Edits to an antibody Fv against UPF0235 protein GX298_08445

The target is UPF0235 protein GX298_08445, from Planctomycetota: MSKRADKTADTSEVSPVPFARFTVKVVPGSSRTQCCGVHDGMMRIRLAAPPEKGKANKALIAYLAGLLSVKKNAVRILSGQAAPIKQIVVEGLDDATVTACLDRATS

The starting Fv, numbered sequentially along each chain: VH: EVQLAESGGGLVQPGGSLRLSCAASGFTLSRFYMHWVRQVTGNGLEWVSTIRQWGGKFYSDSVKGRFTVSRENAKNALFLQINGLRAGDTAVYYCARELENSYAALELWGRGTLVTVSS VL: DIQMTQSPSSLSASLGDRVTITCRASQTDFYFFNWYQQKPGKAPKLLIYGASFLAIGVPSRFSGSGSGTDFTLTISSLQPEDFATYYCQQLVFDEIYTFGQGTRLEIK

Predicted starting complex, target first:
């Protein structure tokens, strides 16, 4: 766990871990998972996974974690677990870093 | 110096419209989550709207359908179009910048601009 | 239930007192809870973010904590400049921001 900050002497003196929040829309997929660009304030992602039984969510988390070079447990679906539009939170990166990385992955 | 400056408030009749502006200086506005928050005189704070880095827009239920947030990156400015105004929309309107680390905290505020809806 | 309840609505205290203000949040992540101070005629000022981290320039007599849905702002020794209105705030799912109704702290 890279986030074991309990080694600090005082929680008021601990540098806070950055978070990033963004919206994705999972769209009908192909044989591979890819970022497809921003539309209506959401990154569209084609997802190569079955749409039910949590498999799509697990695949999405794995894809984002790999793309952002963070561990899977740093990526959470904050809302929209059962919907194509999902709010994502990433621990350990700021908004600008995530935005730039996802924009670069779009091609 | 880093600051936000709201303008465009004033006295309007019920059903009227205003366009509020928020000029940012000392930072690139499009890099941050930006907010409108209002406060009725003698009352608490009410979140109104958010615009995110990719242009995603969010509104409180009390203003949905009547208010539109927008951003003009070339002007480094945030806007709020406020339509169908009612007495209950009378408030000081603040623009605010969210803390970059996404704790959903509003770290930088303007001085506010007053909107008065006459009855 | 997406409702914040802040207590008390007003409070009178003397210089040097320990002051506690509480806020009951709806369901939220601990890291998405914040406190603000507002003086008359001024914009709100961020005091504490992420439930417990002091904003830049905030004196160490301010502290924040939280357990479950109950969050507390404490001023350890009240100073003259601390008489103000205090607001809690949270992010709720689907990107809704909510504020408590405020606590007005007055000199006794």
């Amino acid at each position: 766990m890279s986030k074991r900050a309990d080694k600090t002497a005082d929680t008021s003196e601990v540098s806070p871990v950055p978070f990033a929040r963004f919206t994705v829309k999972v769209v009908p997929g192909s044989s591979r998972t890819q970022c497809c660009g921003v539309h209506d304030g959401m990154m569209r992602i084609r997802l190569a996974a079955p749409p039910e039984k949590g498999k799509a969510n697990k695949a999405l988390i794995a894809y984002l974690a790999g793309l952002l070079s963070v561990k899977k447990n740093a990526v959470r679906i904050l809302s929209g677990q059962a919907a194509p539009i999902k709010q994502i939170v990433v621990e350990g990166l700021d908004d600008a870093t995530v935005t730039a990385c996802l924009d670069r992955a779009t091609s | 110096e880093v600051q936000l400056a709201e303008s465009g408030g004033g006295l309007v009749q019920p059903g009227g419209s205003l366009r509020l502006s928020c000029a940012a200086s000392g930072f690139t506005l499009s890099r941050f989550y930006m907010h409108w928050v209002r406060q009725v005189t003698g009352n608490g704070l009410e979140w109104v709207s958010t615009i995110r880095q990719w242009g995603g827009k969010f509104y409180s239920d009390s203003v949905k359908g009547r208010f539109t947030v927008s951003r003009e990156n070339a002007k480094n400015a945030l806007f709020l179009q406020i339509n169908g105004l009612r007495a209950g929309d009378t408030a000081v309107y603040y623009c605010a910048r969210e803390l970059e680390n996404s704790y959903a905290a509003l770290e930088l505020w303007g001085r506010g601009t007053l909107v008065t809806v006459s009855s | 239930d997406i409702q914040m309840t802040q207590s008390p609505s007003s409070l009178s205290a003397s210089l040097g007192d320990r002051v506690t203000i509480t806020c009951r949040a709806s369901q939220t992540d601990f890291y998405f809870f914040n406190w603000y101070q507002q003086k008359p005629g001024k914009a709100p000022k961020l005091l504490i973010y992420g439930a417990s981290f002091l904003a830049i320039g905030v004196p160490s007599r301010f502290s924040g904590s939280g357990s479950g849905t109950d969050f507390t702002l404490t001023i350890s020794s009240l100073q003259p400049e601390d008489f103000a209105t205090y607001y809690c705030q949270q992010l709720v799912f689907d990107e809704i921001y909510t504020f408590g109704q405020g606590t007005r702290l007055e000199i006794k």

All structures and binding outcomes here are computed predictions, and none has been checked by experiment.

1. Incorporating heavy S102→T is predicted to leave affinity about the same. In CDR-H3, the serine lies against target F19 and hydrogen-bonds with the F19 backbone, R21 and D95. Threonine only grazes F19 and R21, but the pose shifts and light F30 meets target R76 and V89, which may compensate. The starting design remains the incumbent.

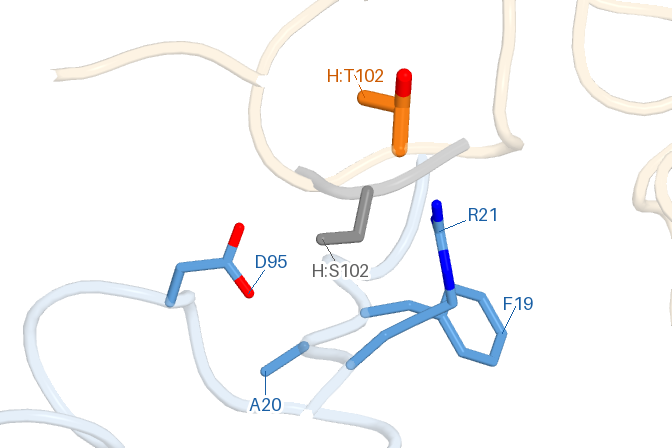
Heavy S102→T, with the old side chain gray, the new one orange, and target F19, A20, R21 and D95 blue. Here and below, any dashes link polar atoms that lie close in one sampled model; the text follows the consensus of the predictions, so the two can differ.

2. Consider light Y49→R/F53→L, which is expected to worsen binding greatly. Framework Y49 and CDR-L2 F53 both rest on target P16, and F53 also covers target V14. The variant has no reliable modelled pose and is dropped. Aromatic rings stack well on proline, so their loss is a plausible cause, though neither edit can be blamed alone.

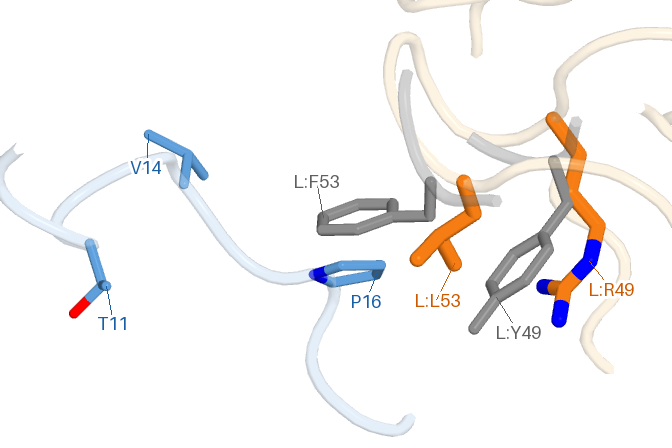
Light Y49→R/F53→L beside target T11, V14 and P16.

3. Introduced into this binder, light D29→A is a predicted setback for binding. The CDR-L1 aspartate only brushes target R76, and alanine keeps no lasting contact. As the pose shifts, heavy S102 meets target A20 but loses its hydrogen bond to the F19 backbone. Loose attraction to the arginine may help orient the Fv, and the aspartate stays.

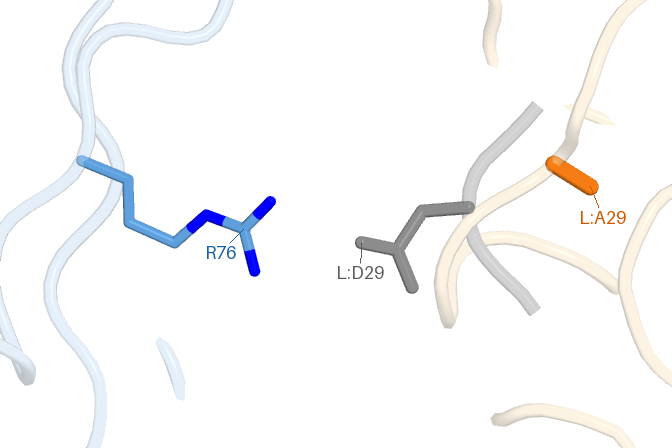
Light D29→A near target R76.

4. Incorporating heavy Y33→E/S102→K is predicted to reduce affinity sharply. Y33, in CDR-H1, lies against target R21 and D95 and hydrogen-bonds to the R21 backbone, while S102 engages the same residues. The variant cannot be placed with confidence and is discarded. Glutamate may repel D95, or lysine may crowd the serine's site.

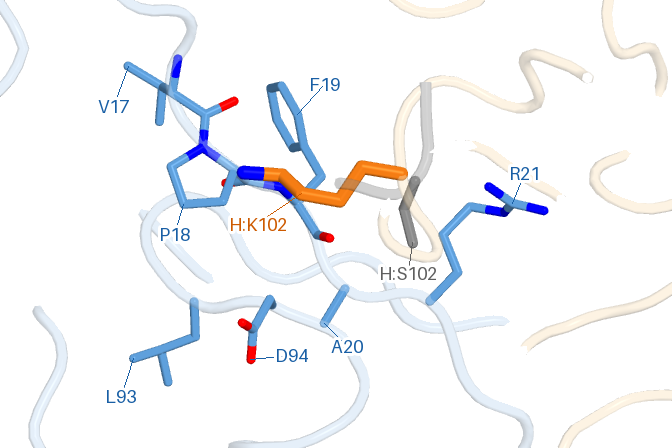
Heavy S102→K, laid onto the earlier pose, with target residues including F19, R21 and D94.

5. Consider heavy Y33→N/S102→V, which makes modelled binding far worse. No dependable pose replaces the contacts with target F19, R21 and D95, although neither edit adds charge. Losing the ring and the small hydroxyl side chain together may leave this patch poorly supported. The incumbent stands.

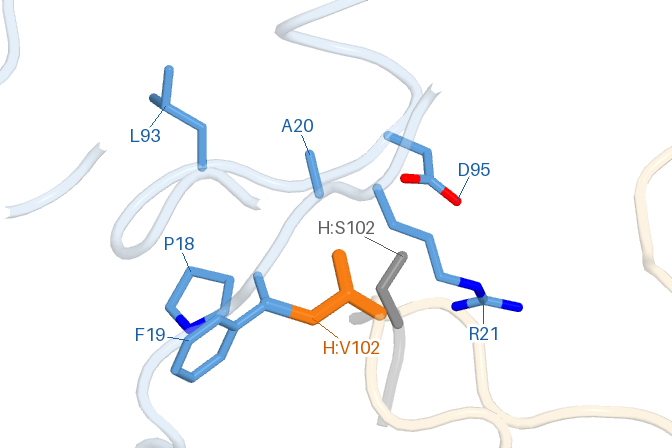
Heavy S102→V among target P18, F19, R21 and D95.

6. Introduced alone, heavy Y33→I is a neutral change for predicted binding. Isoleucine scarcely reaches target R21 and D95, but heavy R52 takes over the packing and backbone hydrogen bond at R21, giving up its bonds to target T23 and Q87. This substitution by a neighbour may explain the tolerance. The edit is not kept.

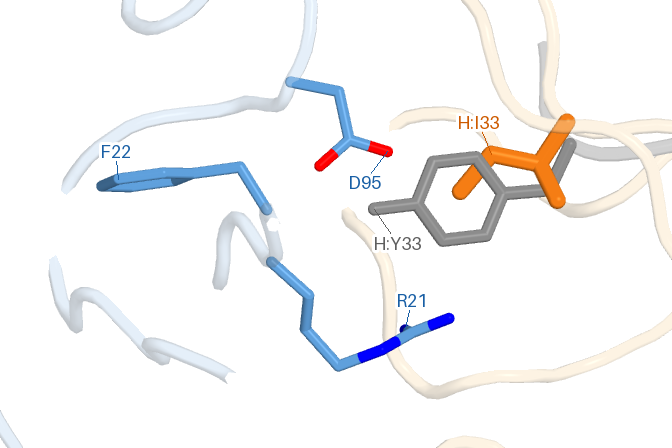
Heavy Y33→I beside target R21, F22 and D95.

7. Incorporating heavy Q53→E is expected to cut affinity severely. The CDR-H2 glutamine merely skims target T99, yet the glutamate variant yields no trustworthy pose and is rejected. The two side chains are similar in shape, which points to charge, perhaps repulsion from nearby target D95.

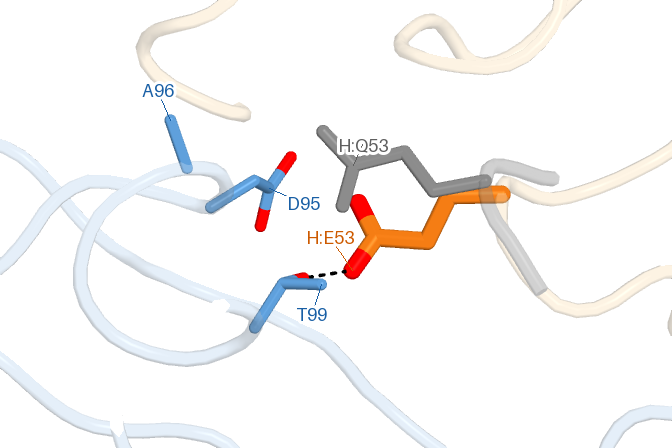
Heavy Q53→E near target D95, A96 and T99.

8. Consider light Y97→G, which leaves computed binding much as it is. The CDR-L3 hydrogen bond to target R21 disappears, and light Y31 leaves target F19. New packing may offset this, as light F30 reaches target F19 and R76 and heavy Q53 meets target F22. The incumbent keeps its tyrosine.

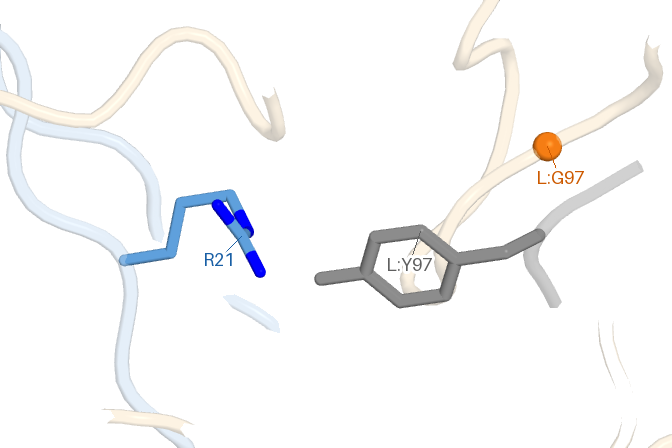
Light Y97→G beside target R21.

9. Introduced into CDR-H3, heavy A104→L is a large setback for predicted binding. Alanine sits just within reach of target R21, around which side chains from both heavy and light gather. With leucine no convincing pose emerges, possibly because this cluster has no room for it. Alanine is retained.

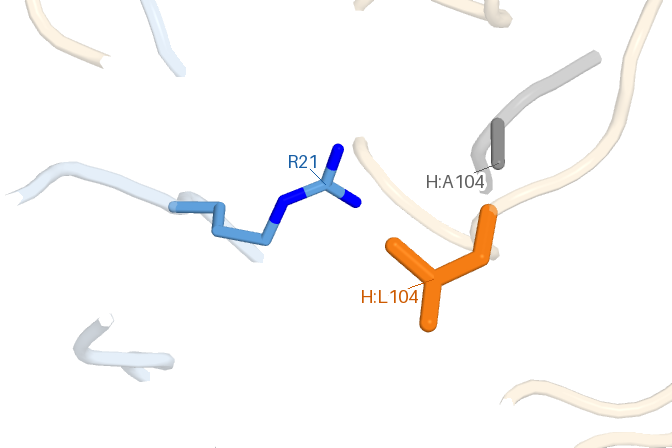
Heavy A104→L near target R21.

10. Incorporating heavy E98→D/light F32→T is predicted to reduce affinity. The shorter acid in CDR-H3 loses the salt bridge to target R21, and the CDR-L1 threonine touches target F19 where phenylalanine covered R21. In the shifted pose light D29 pairs with R21, but heavy Y33 lets go of it. The rearranged site seems to hold the arginine less well, and neither edit is kept.

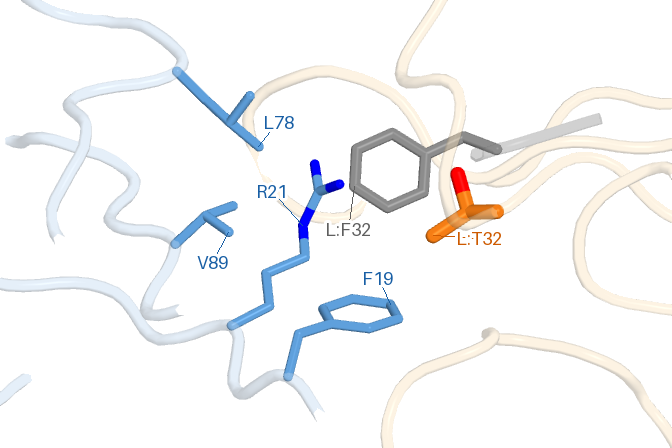
Light F32→T with target F19, R21, L78 and V89.

11. Consider heavy E98→P, which is expected to weaken binding drastically. Proline cannot form the salt bridge to target R21, and the variant has no credible pose. It may also distort CDR-H3, so the lost charge need not be the whole explanation. The incumbent is unchanged.

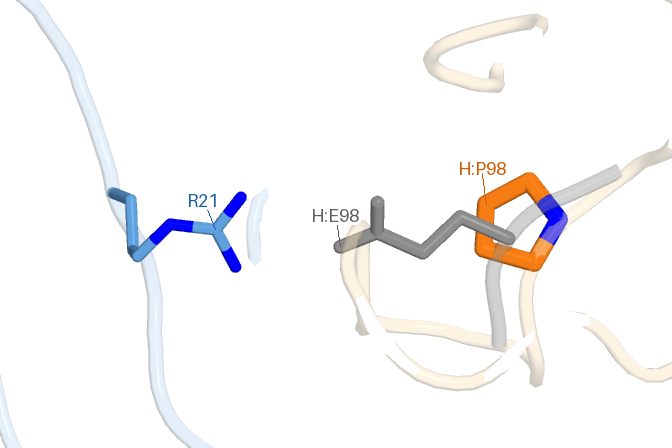
Heavy E98→P, laid onto the earlier pose, beside target R21.

12. Introduced into CDR-H2, heavy G56→Y is an improvement for predicted binding. Glycine hardly meets target G41, whereas tyrosine spreads over target T23, G41 and M42. The pose shifts: heavy W54 loses its hydrogen bond to target D103, and heavy S102 trades backbone-mediated bonds with target F19 and R21 for a side-chain bond to R21. The added packing appears to outweigh the losses, and this variant becomes the incumbent.

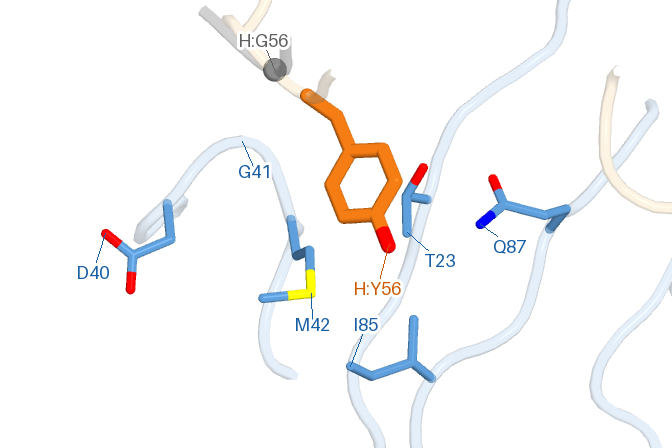
Heavy G56→Y with target T23, G41, M42 and their neighbours.

13. Incorporating heavy N101→T is predicted to boost affinity. Either residue at this CDR-H3 position rests on target P18 and bonds backbone to backbone with target F19, and the new contact is elsewhere, between heavy Q53 and target D95. The contacts do not clearly explain the gain, though branched threonine may favor an extended backbone. The edit is carried forward.

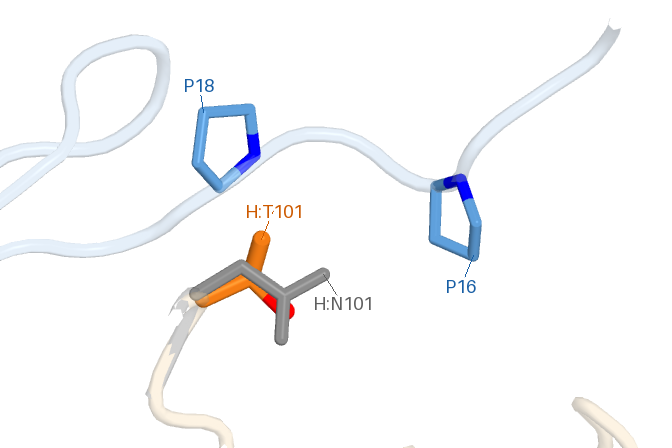
Heavy N101→T beside target P16 and P18.

14. Consider heavy Y33→F, which has little effect on modelled binding. The ring still lies against target R21 and D95, but the hydrogen bonds to them go with the hydroxyl. Among other adjustments, heavy E100 gains a backbone bond to target D95 while approaching the like-charged D94. The hydroxyl seems dispensable, but the incumbent stays.

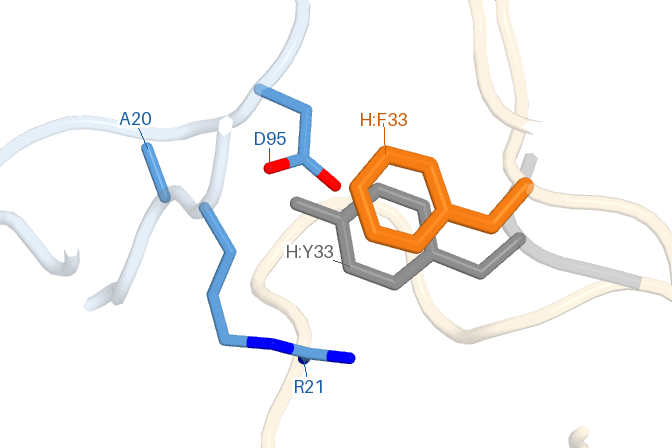
Heavy Y33→F with target A20, R21 and D95.

15. Introduced together, heavy Y33→F/R52→Q improves predicted binding. R52, in CDR-H2, hydrogen-bonds to target T23 and Q87 but presses its positive charge against target R21. Glutamine keeps the T23 bond without that charge, and heavy Q53 now bonds to the R21 backbone. Since Y33→F alone is neutral, R52→Q appears to supply the gain in this setting, probably by relieving repulsion. Both edits enter the incumbent.

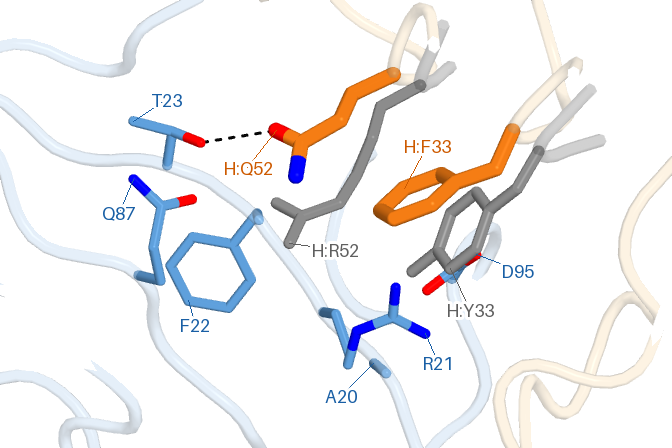
Heavy Y33→F/R52→Q among target R21, T23, Q87 and D95.

16. Incorporating light Y31→I is not expected to alter affinity appreciably. This CDR-L1 position exchanges target F19 for V89, while light F93 gains target L78 and light F32 loses target R21. The packing seems to be redistributed evenly, and the edit is set aside.

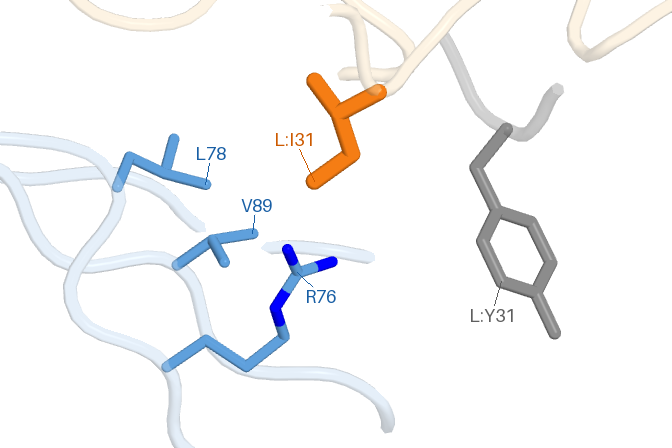
Light Y31→I, with the old binder laid onto the new pose, near target R76, L78 and V89.

17. Consider heavy G55→K/light Y31→F, which leaves predicted binding about level. Lysine in CDR-H2 only grazes target G41, as glycine does, and phenylalanine loses the tyrosine's hold on target F19. Heavy Q53 swaps its bond to the target R21 backbone for packing on D95 and T99, and heavy W54 regains target D103. These changes may cancel, and neither edit is adopted.

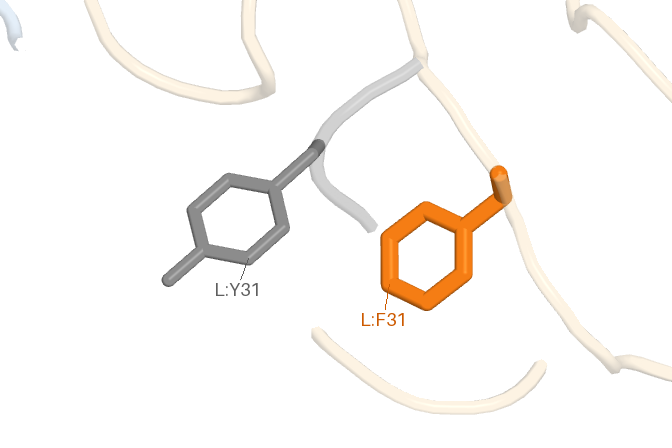
Light Y31→F, with the old binder laid onto the new pose and no target residue close enough to draw.

18. Introduced into the incumbent, heavy Y56→H is a neutral change for computed binding. Histidine covers target T23, G41 and M42 just as tyrosine does, suggesting that a flat ring matters more here than the hydroxyl. Tyrosine is retained.

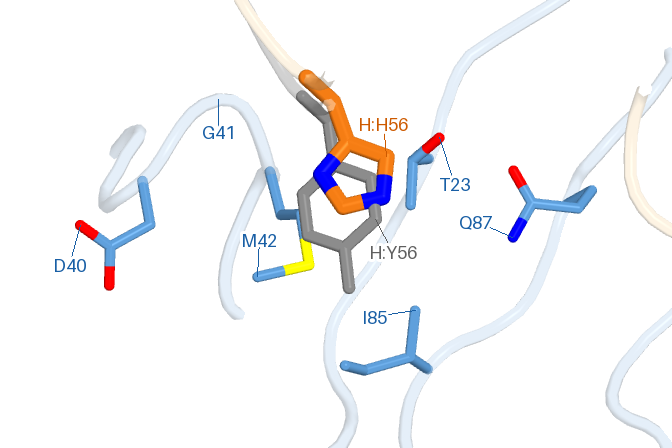
Heavy Y56→H with target T23, G41, M42 and their neighbours.

The best design carries heavy Y33→F/R52→Q/G56→Y/N101→T. Its interface is modelled with confidence, and its predicted binding is far better than that of the starting Fv.

Its sequence: VH: EVQLAESGGGLVQPGGSLRLSCAASGFTLSRFFMHWVRQVTGNGLEWVSTIQQWGYKFYSDSVKGRFTVSRENAKNALFLQINGLRAGDTAVYYCARELETSYAALELWGRGTLVTVSS VL: DIQMTQSPSSLSASLGDRVTITCRASQTDFYFFNWYQQKPGKAPKLLIYGASFLAIGVPSRFSGSGSGTDFTLTISSLQPEDFATYYCQQLVFDEIYTFGQGTRLEIK

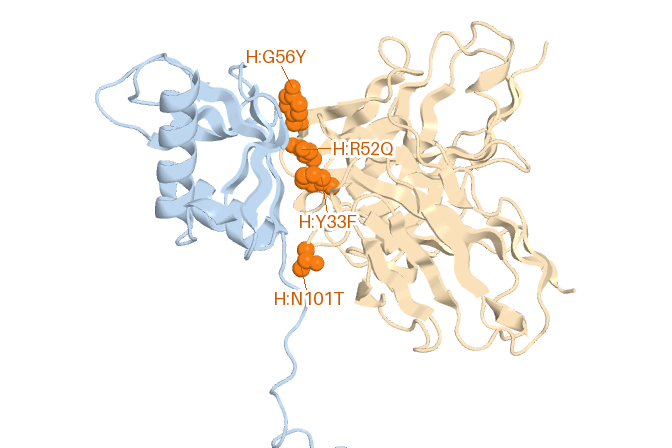
The final complex, with the target pale blue, the binder pale orange and the side chains that differ from the start as orange spheres.

The predictions favor a binder built around target R21. Heavy E98 and light E95 supply salt bridges, while heavy F33, light F32 and light L91 provide nonpolar walls. Close by, neutral glutamine is preferred to arginine at heavy 52, and small alanine to leucine at heavy 104. The tyrosine hydroxyls at heavy 33 and light 97 each appear optional.

On either side, the predictions favor rings. Heavy W54 sits in the largely hydrophobic patch of target F22, V38, M43 and L102, although no variant tests it, and tyrosine or histidine at heavy 56 covers target T23, G41 and M42. Heavy Y103, light Y49 and light F53 gather on target P16, with threonine preferred to asparagine at heavy 101, where the backbone pairs with target F19.

The modelled outcomes argue against glutamate at heavy 53, proline at heavy 98 and alanine in place of light D29. They also disfavor the paired edits that remove the rings at light 49 and 53, replace heavy 33 and 102 together, or shorten heavy 98 along with light 32. Even a residue that scarcely reaches the target may need a particular size or charge.